User: The target is a bacterial capsid cement protein, with this sequence: MITAPPQLQANGNIYPSRFVMVDPSDNAKCIQATANAKVIGVSQVGTNYPPITDSSITVAGYAAIDGQNVELHTLGQVCHVEAGDVFAAGDYLKSDGDGKAIKIATTGTTLQRYGAQALEAATAAGQKIRCYIMPGSERPAIA

The site of interest is mostly loops, with a few strand residues. The starting antibody Fv is: VH: EVQLVQSGAEVKKPGESLKISCKGSGYDFTEYFIGWVRQMPGKGLEWMGIIDPEPNQIRYSPSFQGQVTISADKSISTAYLQWSSLKASDTAMYYCARVSASTRMYKFWGQGTLVTVSS VL: DIQMTQSPSSLSASVGDRVTITCRASQSIKKYLNWYQQKPGKAPKLLIYAADYLDSGVPSRFSGSGSGTDFTLTISSLQPEDFATYYCQQRRGYSSTFGQGTKVEVK

This is the structural model for those sequences.
């Protein structure tokens, strides 16, 4: 397995520890993942600033800003992902509308596109939890 | 749940000032932009501008540049649209919408604020 | 400044009809195009983003296509709740432009 992350530029802003997808409007870019998206990885923590001009402008809180290369955790890596809801260790995790991790649906007819498996429980939205990155899909069992 | 609640309908006279509001709840206000859209009676949607409330960066439509002021107060999760001197032609419905910084989707909309400007 | 031109401005259709609405940009917007539905007295509702991605909860009879300058919204079998005005929106940057709208009316 190749360990190098994909080399895609952000289209818009990407927060740390969020699911990331190829931009459906421009396949040379990536974006914070949308609900139930086919994800390519999880954004890394630690890229908090835009490129600095002569004026020393500083903006905090992003993994990447528009036009920056995005550093991703990819298939087979363990990383932290931000929870969008509660879930248990072992649950398969898909993107919500903001690239946050939520448990895949266990009922219904929609193909579930997970990006990771939880390695610990989330007890509230906003928690950063350890996960194993393993993109895949599962059709829910009919109850 | 994500909600955008706009201030109530306004009846004004030409020359008066007005500031209408759009309060967001159920999400981190600073992660998203707020867009403003005008709809004159019986007409289509017109994009007015967009604000990133952190760091308070604004883009205006050329048609509205200098005509209105868009602002935000992140401490109360509220965006504003403001006129210094209303005209009768400002009579319209005004919508705010939450805009994803990454997908630029206008998915969550306020209920609209009807502004009526007549003598 | 990117202009968006919708066609037609209005159309009459019956339940069950296939409806096609087009939108043309004055310059390439790649797939930075959204479609919205609006009913009288209501805020617009997002149907499609990125030209052909259906928003969650939107019925599968709605579909979008196109890239660059020419875009199409299709309703495969019109339902009674689909009589409304439809708008395209370009959003290539953080600035945006709406088309003038297409009113879909009962025949």
């Amino acid at each position: 397995m190749i360990t190098a992350p994909p080399q895609l530029q952000a289209n818009g802003n990407i927060y740390p520890s969020r699911f990331v997808m190829v931009d459906p409007s421009d396949n040379a870019k990536c974006i914070q993942a949308t609900a139930n998206a086919k994800v390519i990885g999880v954004s890394q923590v630690g890229t908090n600033y835009p490129p600095i001009t002569d004026s020393s402008i500083t903006v905090a809180g992003y993994a990447a800003i528009d036009g920056q290369n995005v550093e991703l955790h990819t298939l087979g890596q363990v990383c932290h992902v931000e929870a969008g809801d509660v879930f248990a260790a072992g649950d398969y995790l898909k993107s919500d509308g903001d690239g946050k991790a939520i448990k895949i649906a266990t009922t219904g007819t929609t193909l579930q596109r997970y990006g990771a498996q939880a390695l610990e429980a989330a007890t509230a939205a906003g928690q950063k939890i350890r996960c194993y990155i393993m993109p895949g899909s599962e059709r829910p069992a009919i109850a | 749940e994500v909600q955008l609640v706009q201030s109530g309908a306004e009846v004004k006279k030409p020359g008066e000032s007005l500031k209408i509001s759009c309060k967001g709840s159920g999400y981190d206000f600073t992660e998203y932009f707020i867009g403003w859209v005008r709809q004159m009676p019986g007409k289509g949607l017109e994009w007015m501008g967009i604000i990133d409330p952190e760091p308070n960066q604004i883009r205006y439509s050329p048609s509205f540049q200098g005509q209105v002021t868009i602002s935000a107060d992140k401490s109360i999760s509220t965006a504003y649209l403001q006129w210094s001197s209303l005209k009768a032609s400002d009579t319209a419905m005004y919508y705010c919408a939450r805009v994803s910084a990454s997908t630029r989707m206008y998915k969550f909309w306020g209920q609209g604020t009807l502004v009526t400007v007549s003598s | 400044d990117i202009q968006m031109t919708q066609s037609p401005s209005s159309l009459s259709a019956s339940v069950g009809d296939r409806v096609t609405i087009t939108c043309r940009a004055s310059q390439s917007i790649k797939k930075y195009l959204n479609w919205y539905q609006q009913k009288p007295g209501k805020a617009p509702k997002l149907l499609i983003y990125a030209a052909d991605y259906l928003d969650s909860g939107v019925p599968s009879r709605f579909s979008g296509s196109g890239s660059g300058t020419d875009f199409t919204l299709t309703i495969s079998s019109l339902q009674p709740e689909d009589f409304a005005t439809y708008y395209c929106q370009q959003r290539r940057g953080y600035s945006s432009t709406f088309g003038q709208g297409t009113k879909v009316e009962v025949k």

How do they meet?

Advisor: The heavy chain (HC) reaches target Asn11, Tyr15, Arg18 and Asp98, while the light chain (LC) covers Pro24 to Asp26 and also meets Asn11 and Thr34. Numbering is sequential along each chain, and residues without HC or LC are the target's. All structures and substitution effects are inferred from computer predictions, not measured.

User: What do HC p.Phe33Trp and HC p.Thr103Pro do?

Advisor: They are predicted to be very helpful, and this design becomes the incumbent, the best so far and the base for further substitutions. In CDR-H1, HC Trp33 grazes Asn13, where phenylalanine had no steady contact. In CDR-H3, HC Pro103 packs against Ile31, which threonine only brushed. HC Ser102 gains a hydrogen bond to the Asn11 backbone and contact with Gly12. Proline may brace the loop, but the credit belongs to the pair.

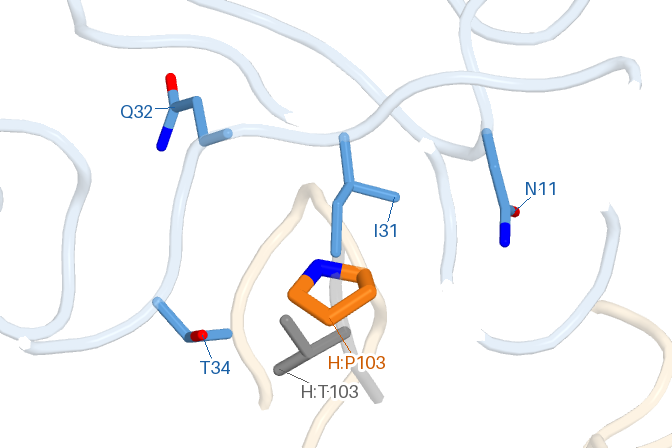
HC p.Thr103Pro near Asn11, Ile31, Gln32 and Thr34, with the old side chain gray, the new one orange and target residues blue. Dashes in these pictures mark polar contacts in a single prediction; the description keeps to bonds found in a majority of the models.

User: What about HC p.Tyr32Leu with HC p.Pro103Ala?

Advisor: That is predicted to be harmful. Leucine loses the tyrosine's hydrogen bond and packing with Asp98, and alanine scarcely reaches Ile31. CDR-H3 also loses hydrogen bonds to the Asn11 and Asn13 backbones, consistent with a looser loop.

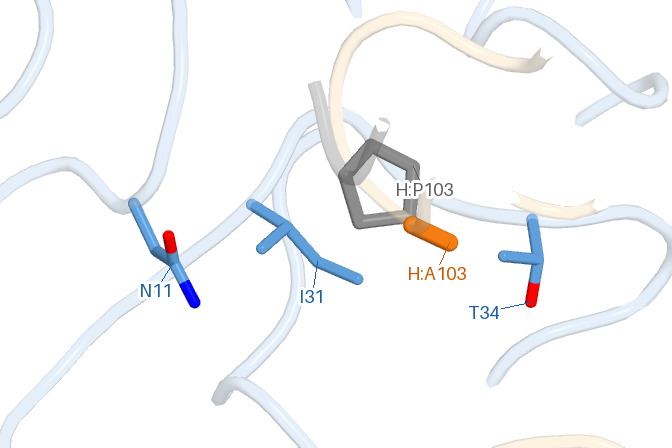
HC p.Pro103Ala near Asn11, Ile31 and Thr34.

User: And HC p.Ser102Asn with HC p.Arg104Tyr?

Advisor: Here the prediction is very harmful. Serine bonded to the Asn11 and Gln32 backbones, while arginine bonded to Asn11 and formed a salt bridge with Asp66. Both replacements lie against Ile31 instead, displacing HC Pro103, and that packing seems a poor trade for polar anchors.

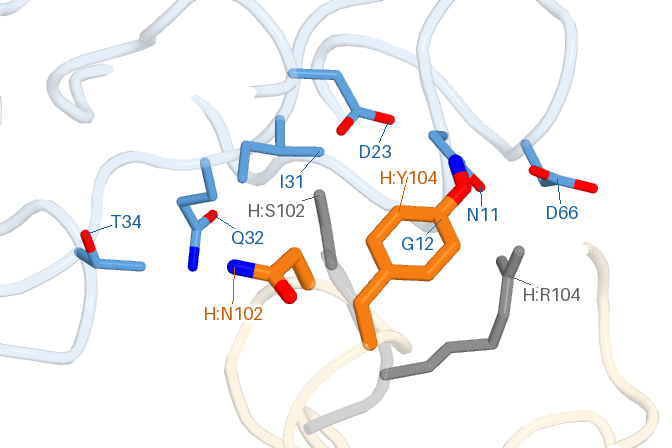
HC p.Ser102Asn and HC p.Arg104Tyr near Asn11, Ile31, Gln32 and Asp66.

User: How do HC p.Tyr32Arg and LC p.Tyr32Pro fare?

Advisor: They are predicted to be very harmful. HC Arg32 turns a hydrogen bond with Asp98 into a salt bridge, but sits near the like-charged Arg18. In CDR-L1, proline keeps only the Ser25 contact, losing the tyrosine's packing on Asn11 and Asp26 and its hydrogen bonds to Asn11 and Asp23.

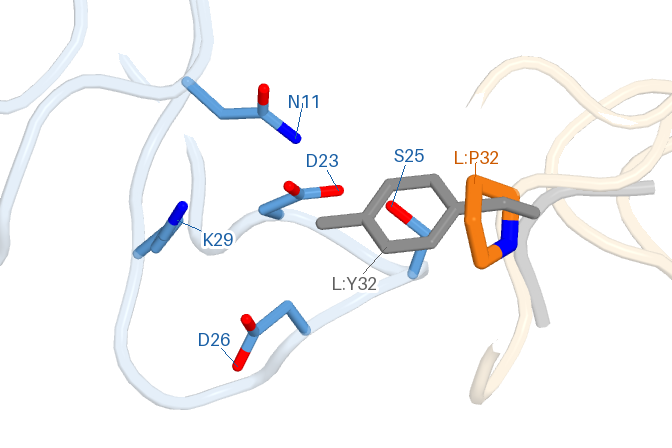
LC p.Tyr32Pro near Asn11, Asp23, Ser25 and Asp26.

User: What happens with HC p.Asp52Glu and HC p.Ala101Pro?

Advisor: The pair is predicted to be helpful and becomes the incumbent. The longer HC Glu52 in CDR-H2 brushes Asn13 as well as Tyr62, and HC Pro101 keeps alanine's backbone hydrogen bond and packing with Asn13. These small changes do not explain the gain, though proline may stiffen CDR-H3.

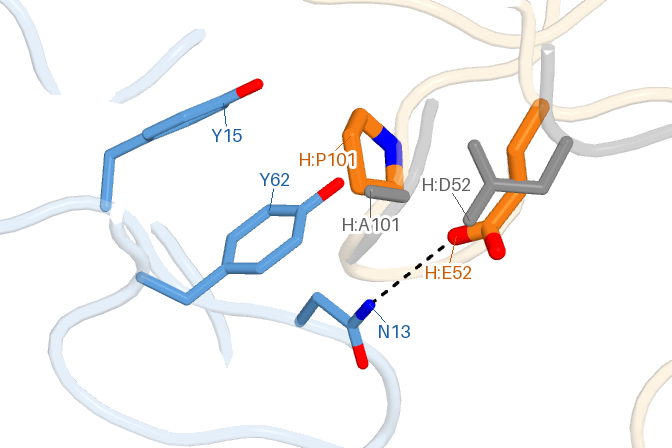
HC p.Ala101Pro and HC p.Asp52Glu near Asn13, Tyr15 and Tyr62.

User: And HC p.Glu31Trp with HC p.Ser102Thr?

Advisor: This design is predicted to be very harmful. Tryptophan still packs on Tyr15, but forfeits glutamate's salt bridges to Arg18 and Lys100. Threonine keeps the bond to the Asn11 backbone but loses the one to Gln32, perhaps through crowding by its methyl group. HC Pro101 also loses its backbone bond to Asn13.

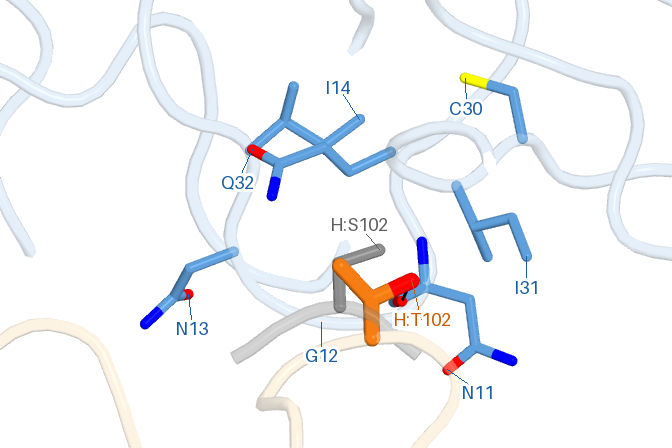
HC p.Ser102Thr near Asn11, Gly12, Ile31 and Gln32.

User: What about HC p.Pro55Val and LC p.Tyr94Phe?

Advisor: Predicted to be helpful, these are carried into a new incumbent. In CDR-H2, valine packs against Thr58 and Ala60, where proline had no steady contact. In CDR-L3, phenylalanine rests on Asp66, which tyrosine only skimmed. Either added contact could account for the gain.

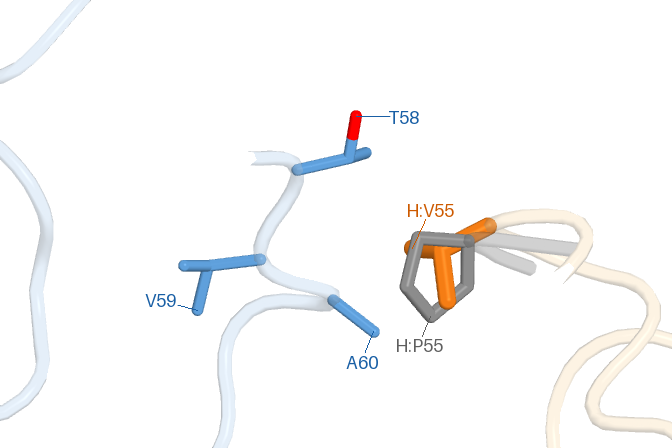
HC p.Pro55Val near Thr58, Val59 and Ala60.

User: How about HC p.Glu52Asp with HC p.Ser102Gly?

Advisor: The predicted effect is very harmful. Aspartate still hydrogen-bonds to Tyr62 and adds Asn13, but loses glutamate's packing on Tyr62. Glycine has no hydroxyl to bond with the Asn11 and Gln32 backbones. HC Trp33 also loses its hold on Asn13 and Tyr62. Earlier incumbents carried HC Asp52, so glycine is the likelier cause.

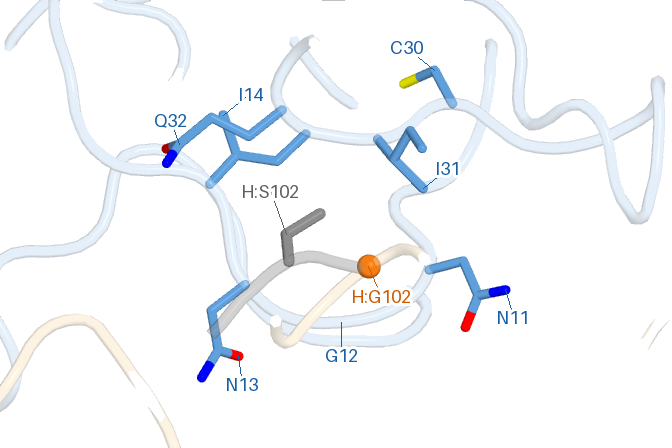
HC p.Ser102Gly near Asn11, Gly12, Ile31 and Gln32.

User: And HC p.Ser102Asn with LC p.Phe94Tyr?

Advisor: They are predicted to be very harmful. Asparagine bonds to the Asn13 backbone instead of serine's partners, and tyrosine only grazes Asp66. LC Tyr94 was present in earlier incumbents, which suggests the main problem is asparagine's fit in a space suited to serine.

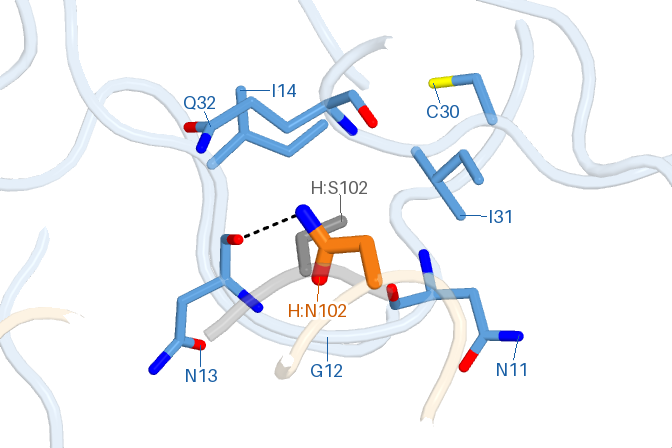
HC p.Ser102Asn near Asn11, Asn13, Ile31 and Gln32.

User: What do HC p.Thr30Ser and HC p.Pro101Tyr do?

Advisor: They are predicted to be very harmful, and the complex cannot be modelled reliably. Threonine only brushed Tyr15, whereas proline lay against Asn13 and Tyr62. Tyrosine may be too bulky there, but its contacts are unknown.

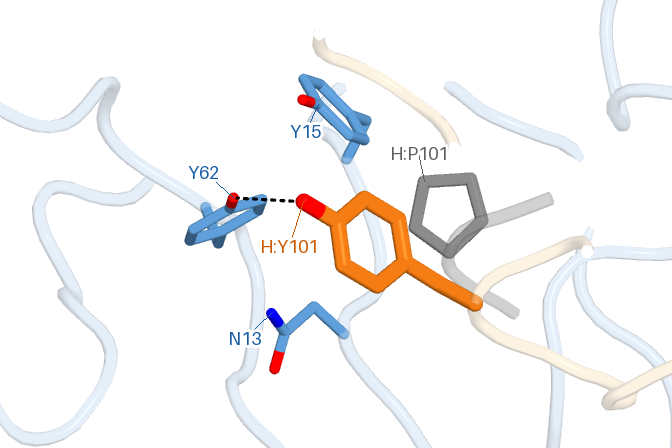
HC p.Pro101Tyr near Asn13, Tyr15 and Tyr62.

User: What about LC p.Lys30Tyr and LC p.Tyr53Lys?

Advisor: The prediction is very harmful, again with no trustworthy binding arrangement. The substitutions remove the lysine that paired with Asp26 and the CDR-L2 ring that lay on Pro24. Either loss could matter.

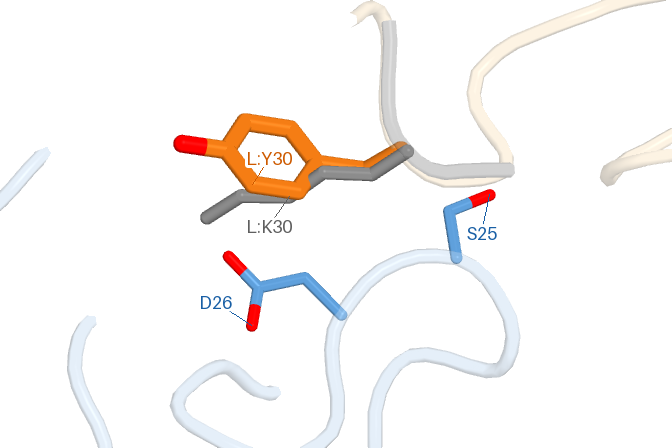
LC p.Lys30Tyr, overlaid on the earlier design's pose, near Ser25 and Asp26.

User: And HC p.Pro101Arg with LC p.Tyr49Leu?

Advisor: This combination is predicted to be very harmful. Arginine bonds to Tyr15 and Tyr62 but gives up proline's backbone bond and packing with Asn13, and HC Trp33 loses its contacts. In the framework, LC Leu49 loses tyrosine's hydrogen bond and packing with Thr34. The new bonds apparently do not compensate.

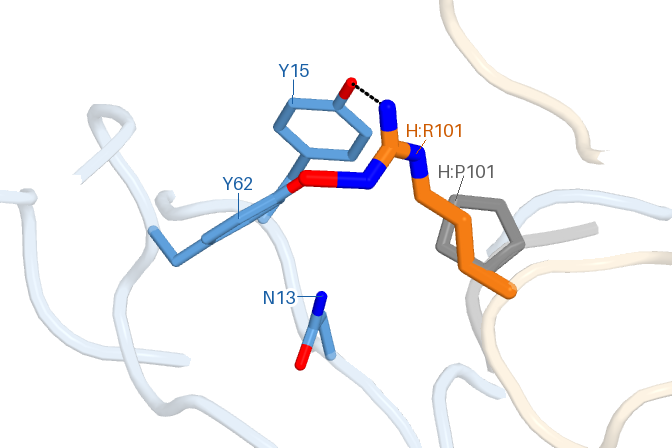
HC p.Pro101Arg near Asn13, Tyr15 and Tyr62.

User: How do HC p.Glu31Asp and LC p.Lys31Gln fare?

Advisor: They are predicted to be very harmful. Aspartate keeps the salt bridges to Arg18 and Lys100 but no longer packs on Tyr15. Glutamine preserves lysine's contacts with Ser25, while LC Tyr49 loses its bond to Thr34. These modest changes do not fully explain so large a drop.

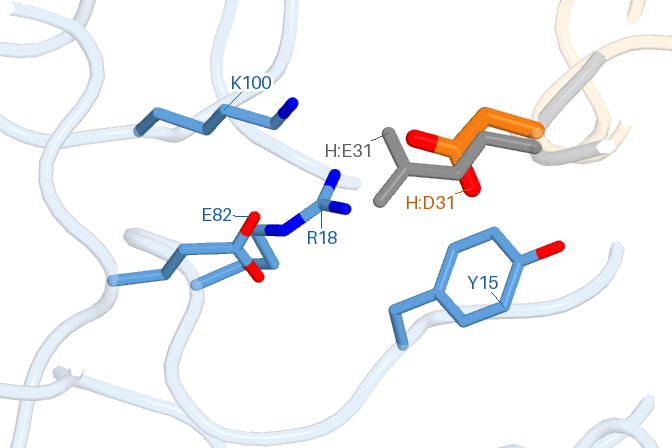
HC p.Glu31Asp near Tyr15, Arg18, Glu82 and Lys100.

User: What if HC p.Glu31Asp comes with LC p.Tyr49His?

Advisor: That is predicted to be harmful. This time aspartate keeps Tyr15 but loses the salt bridges, suggesting that it takes glutamate's length to manage both. Histidine loses tyrosine's hold on Thr34 and only skims Pro24.

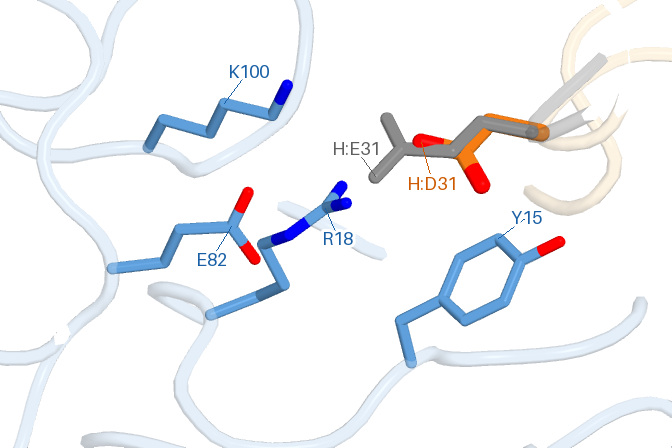
HC p.Glu31Asp beside Tyr15, Arg18, Glu82 and Lys100.

User: And LC p.Tyr32Phe with LC p.Tyr49Arg?

Advisor: Together they are predicted to be very harmful. Phenylalanine keeps most of the ring packing but has no hydroxyl to bond with Asp23. Arginine reproduces tyrosine's contacts with Thr34. That points toward the missing hydroxyl, though the added charge could also contribute.

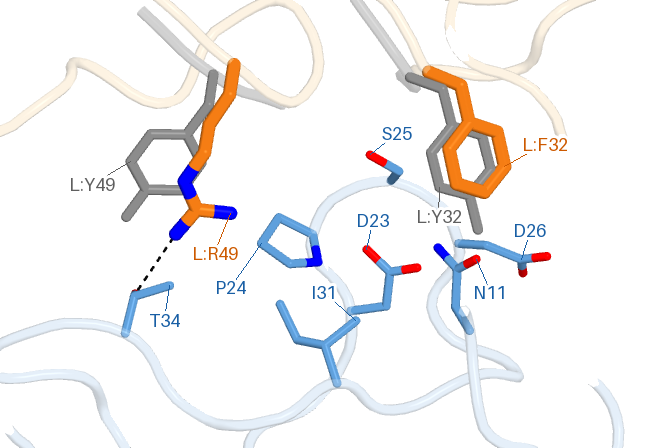
LC p.Tyr32Phe and LC p.Tyr49Arg near Asn11, Asp23, Asp26 and Thr34.

User: What about LC p.Lys30Met and LC p.Tyr53Leu?

Advisor: These are predicted to be harmful. Methionine still packs on Asp26 and leucine on Pro24, but the salt bridge to Asp26 disappears, as does the LC Tyr49 contact with Thr34. Nonpolar packing alone seems insufficient here.

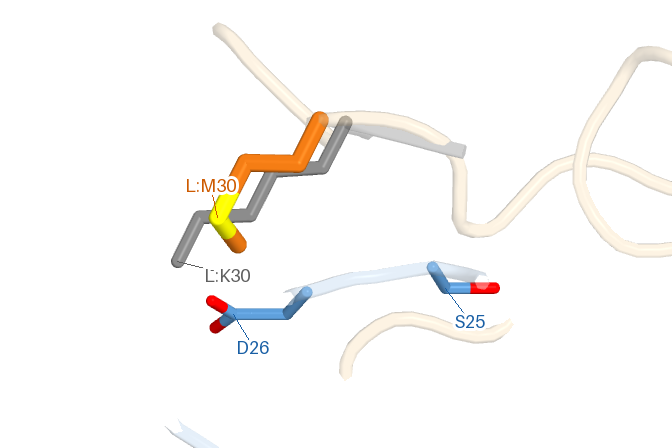
LC p.Lys30Met near Ser25 and Asp26.

User: And HC p.Val55Asn with HC p.Pro101Tyr?

Advisor: The pair is predicted to be very harmful, leaving no dependable model of the complex. Asparagine replaces the nonpolar side chain that met Thr58 and Ala60. Both designs with HC Tyr101 end this way, which casts suspicion on tyrosine without isolating it.

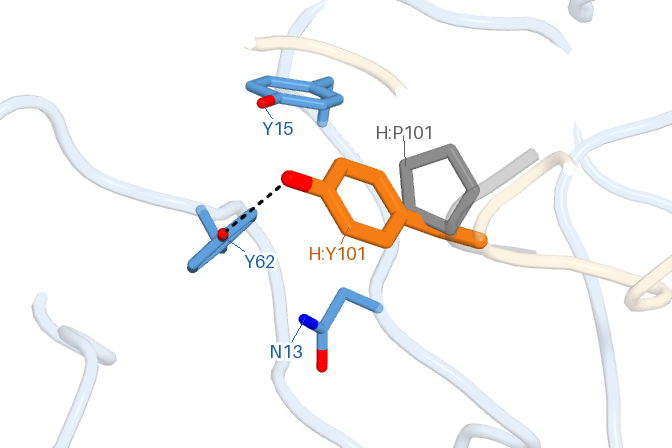
HC p.Pro101Tyr beside Asn13, Tyr15 and Tyr62.

User: Which design is best overall?

Advisor: The incumbent carrying HC p.Phe33Trp, p.Asp52Glu, p.Pro55Val, p.Ala101Pro and p.Thr103Pro, plus LC p.Tyr94Phe. It is predicted to be far better than the start, with a confidently modelled interface. Its sequence is: VH: EVQLVQSGAEVKKPGESLKISCKGSGYDFTEYWIGWVRQMPGKGLEWMGIIEPEVNQIRYSPSFQGQVTISADKSISTAYLQWSSLKASDTAMYYCARVSPSPRMYKFWGQGTLVTVSS VL: DIQMTQSPSSLSASVGDRVTITCRASQSIKKYLNWYQQKPGKAPKLLIYAADYLDSGVPSRFSGSGSGTDFTLTISSLQPEDFATYYCQQRRGFSSTFGQGTKVEVK

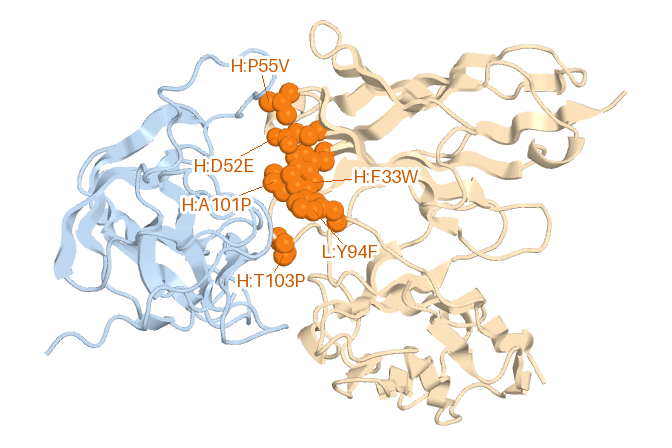
The whole final complex, with the target pale blue, the binder pale orange and side chains that differ from the start as orange spheres.

User: What does this target want from a binder?

Advisor: The predictions favor a compact, probably rigid CDR-H3: HC Pro101 against Asn13, the small hydroxyl of HC Ser102 bonding to the Asn11 and Gln32 backbones, HC Pro103 on Ile31, and HC Arg104 reaching Asn11 and Asp66.

Around it they favor complementary charges, with HC Glu31 facing Arg18 and Lys100 and LC Lys30 facing Asp26. Tyrosines both pack and hydrogen-bond: HC Tyr32 with Asp98, LC Tyr32 with Asp23 and LC Tyr49 with Thr34. HC Trp33 and HC Glu52 meet Tyr62, while HC Val55, LC Tyr53 and LC Phe94 add packing.

The predictions argue against bulk at HC 101, glycine, threonine or asparagine at HC 102, shortening or neutralizing HC Glu31, and removing those tyrosine hydroxyls or salt bridges. Because the substitutions come in pairs, each single-position preference remains an inference.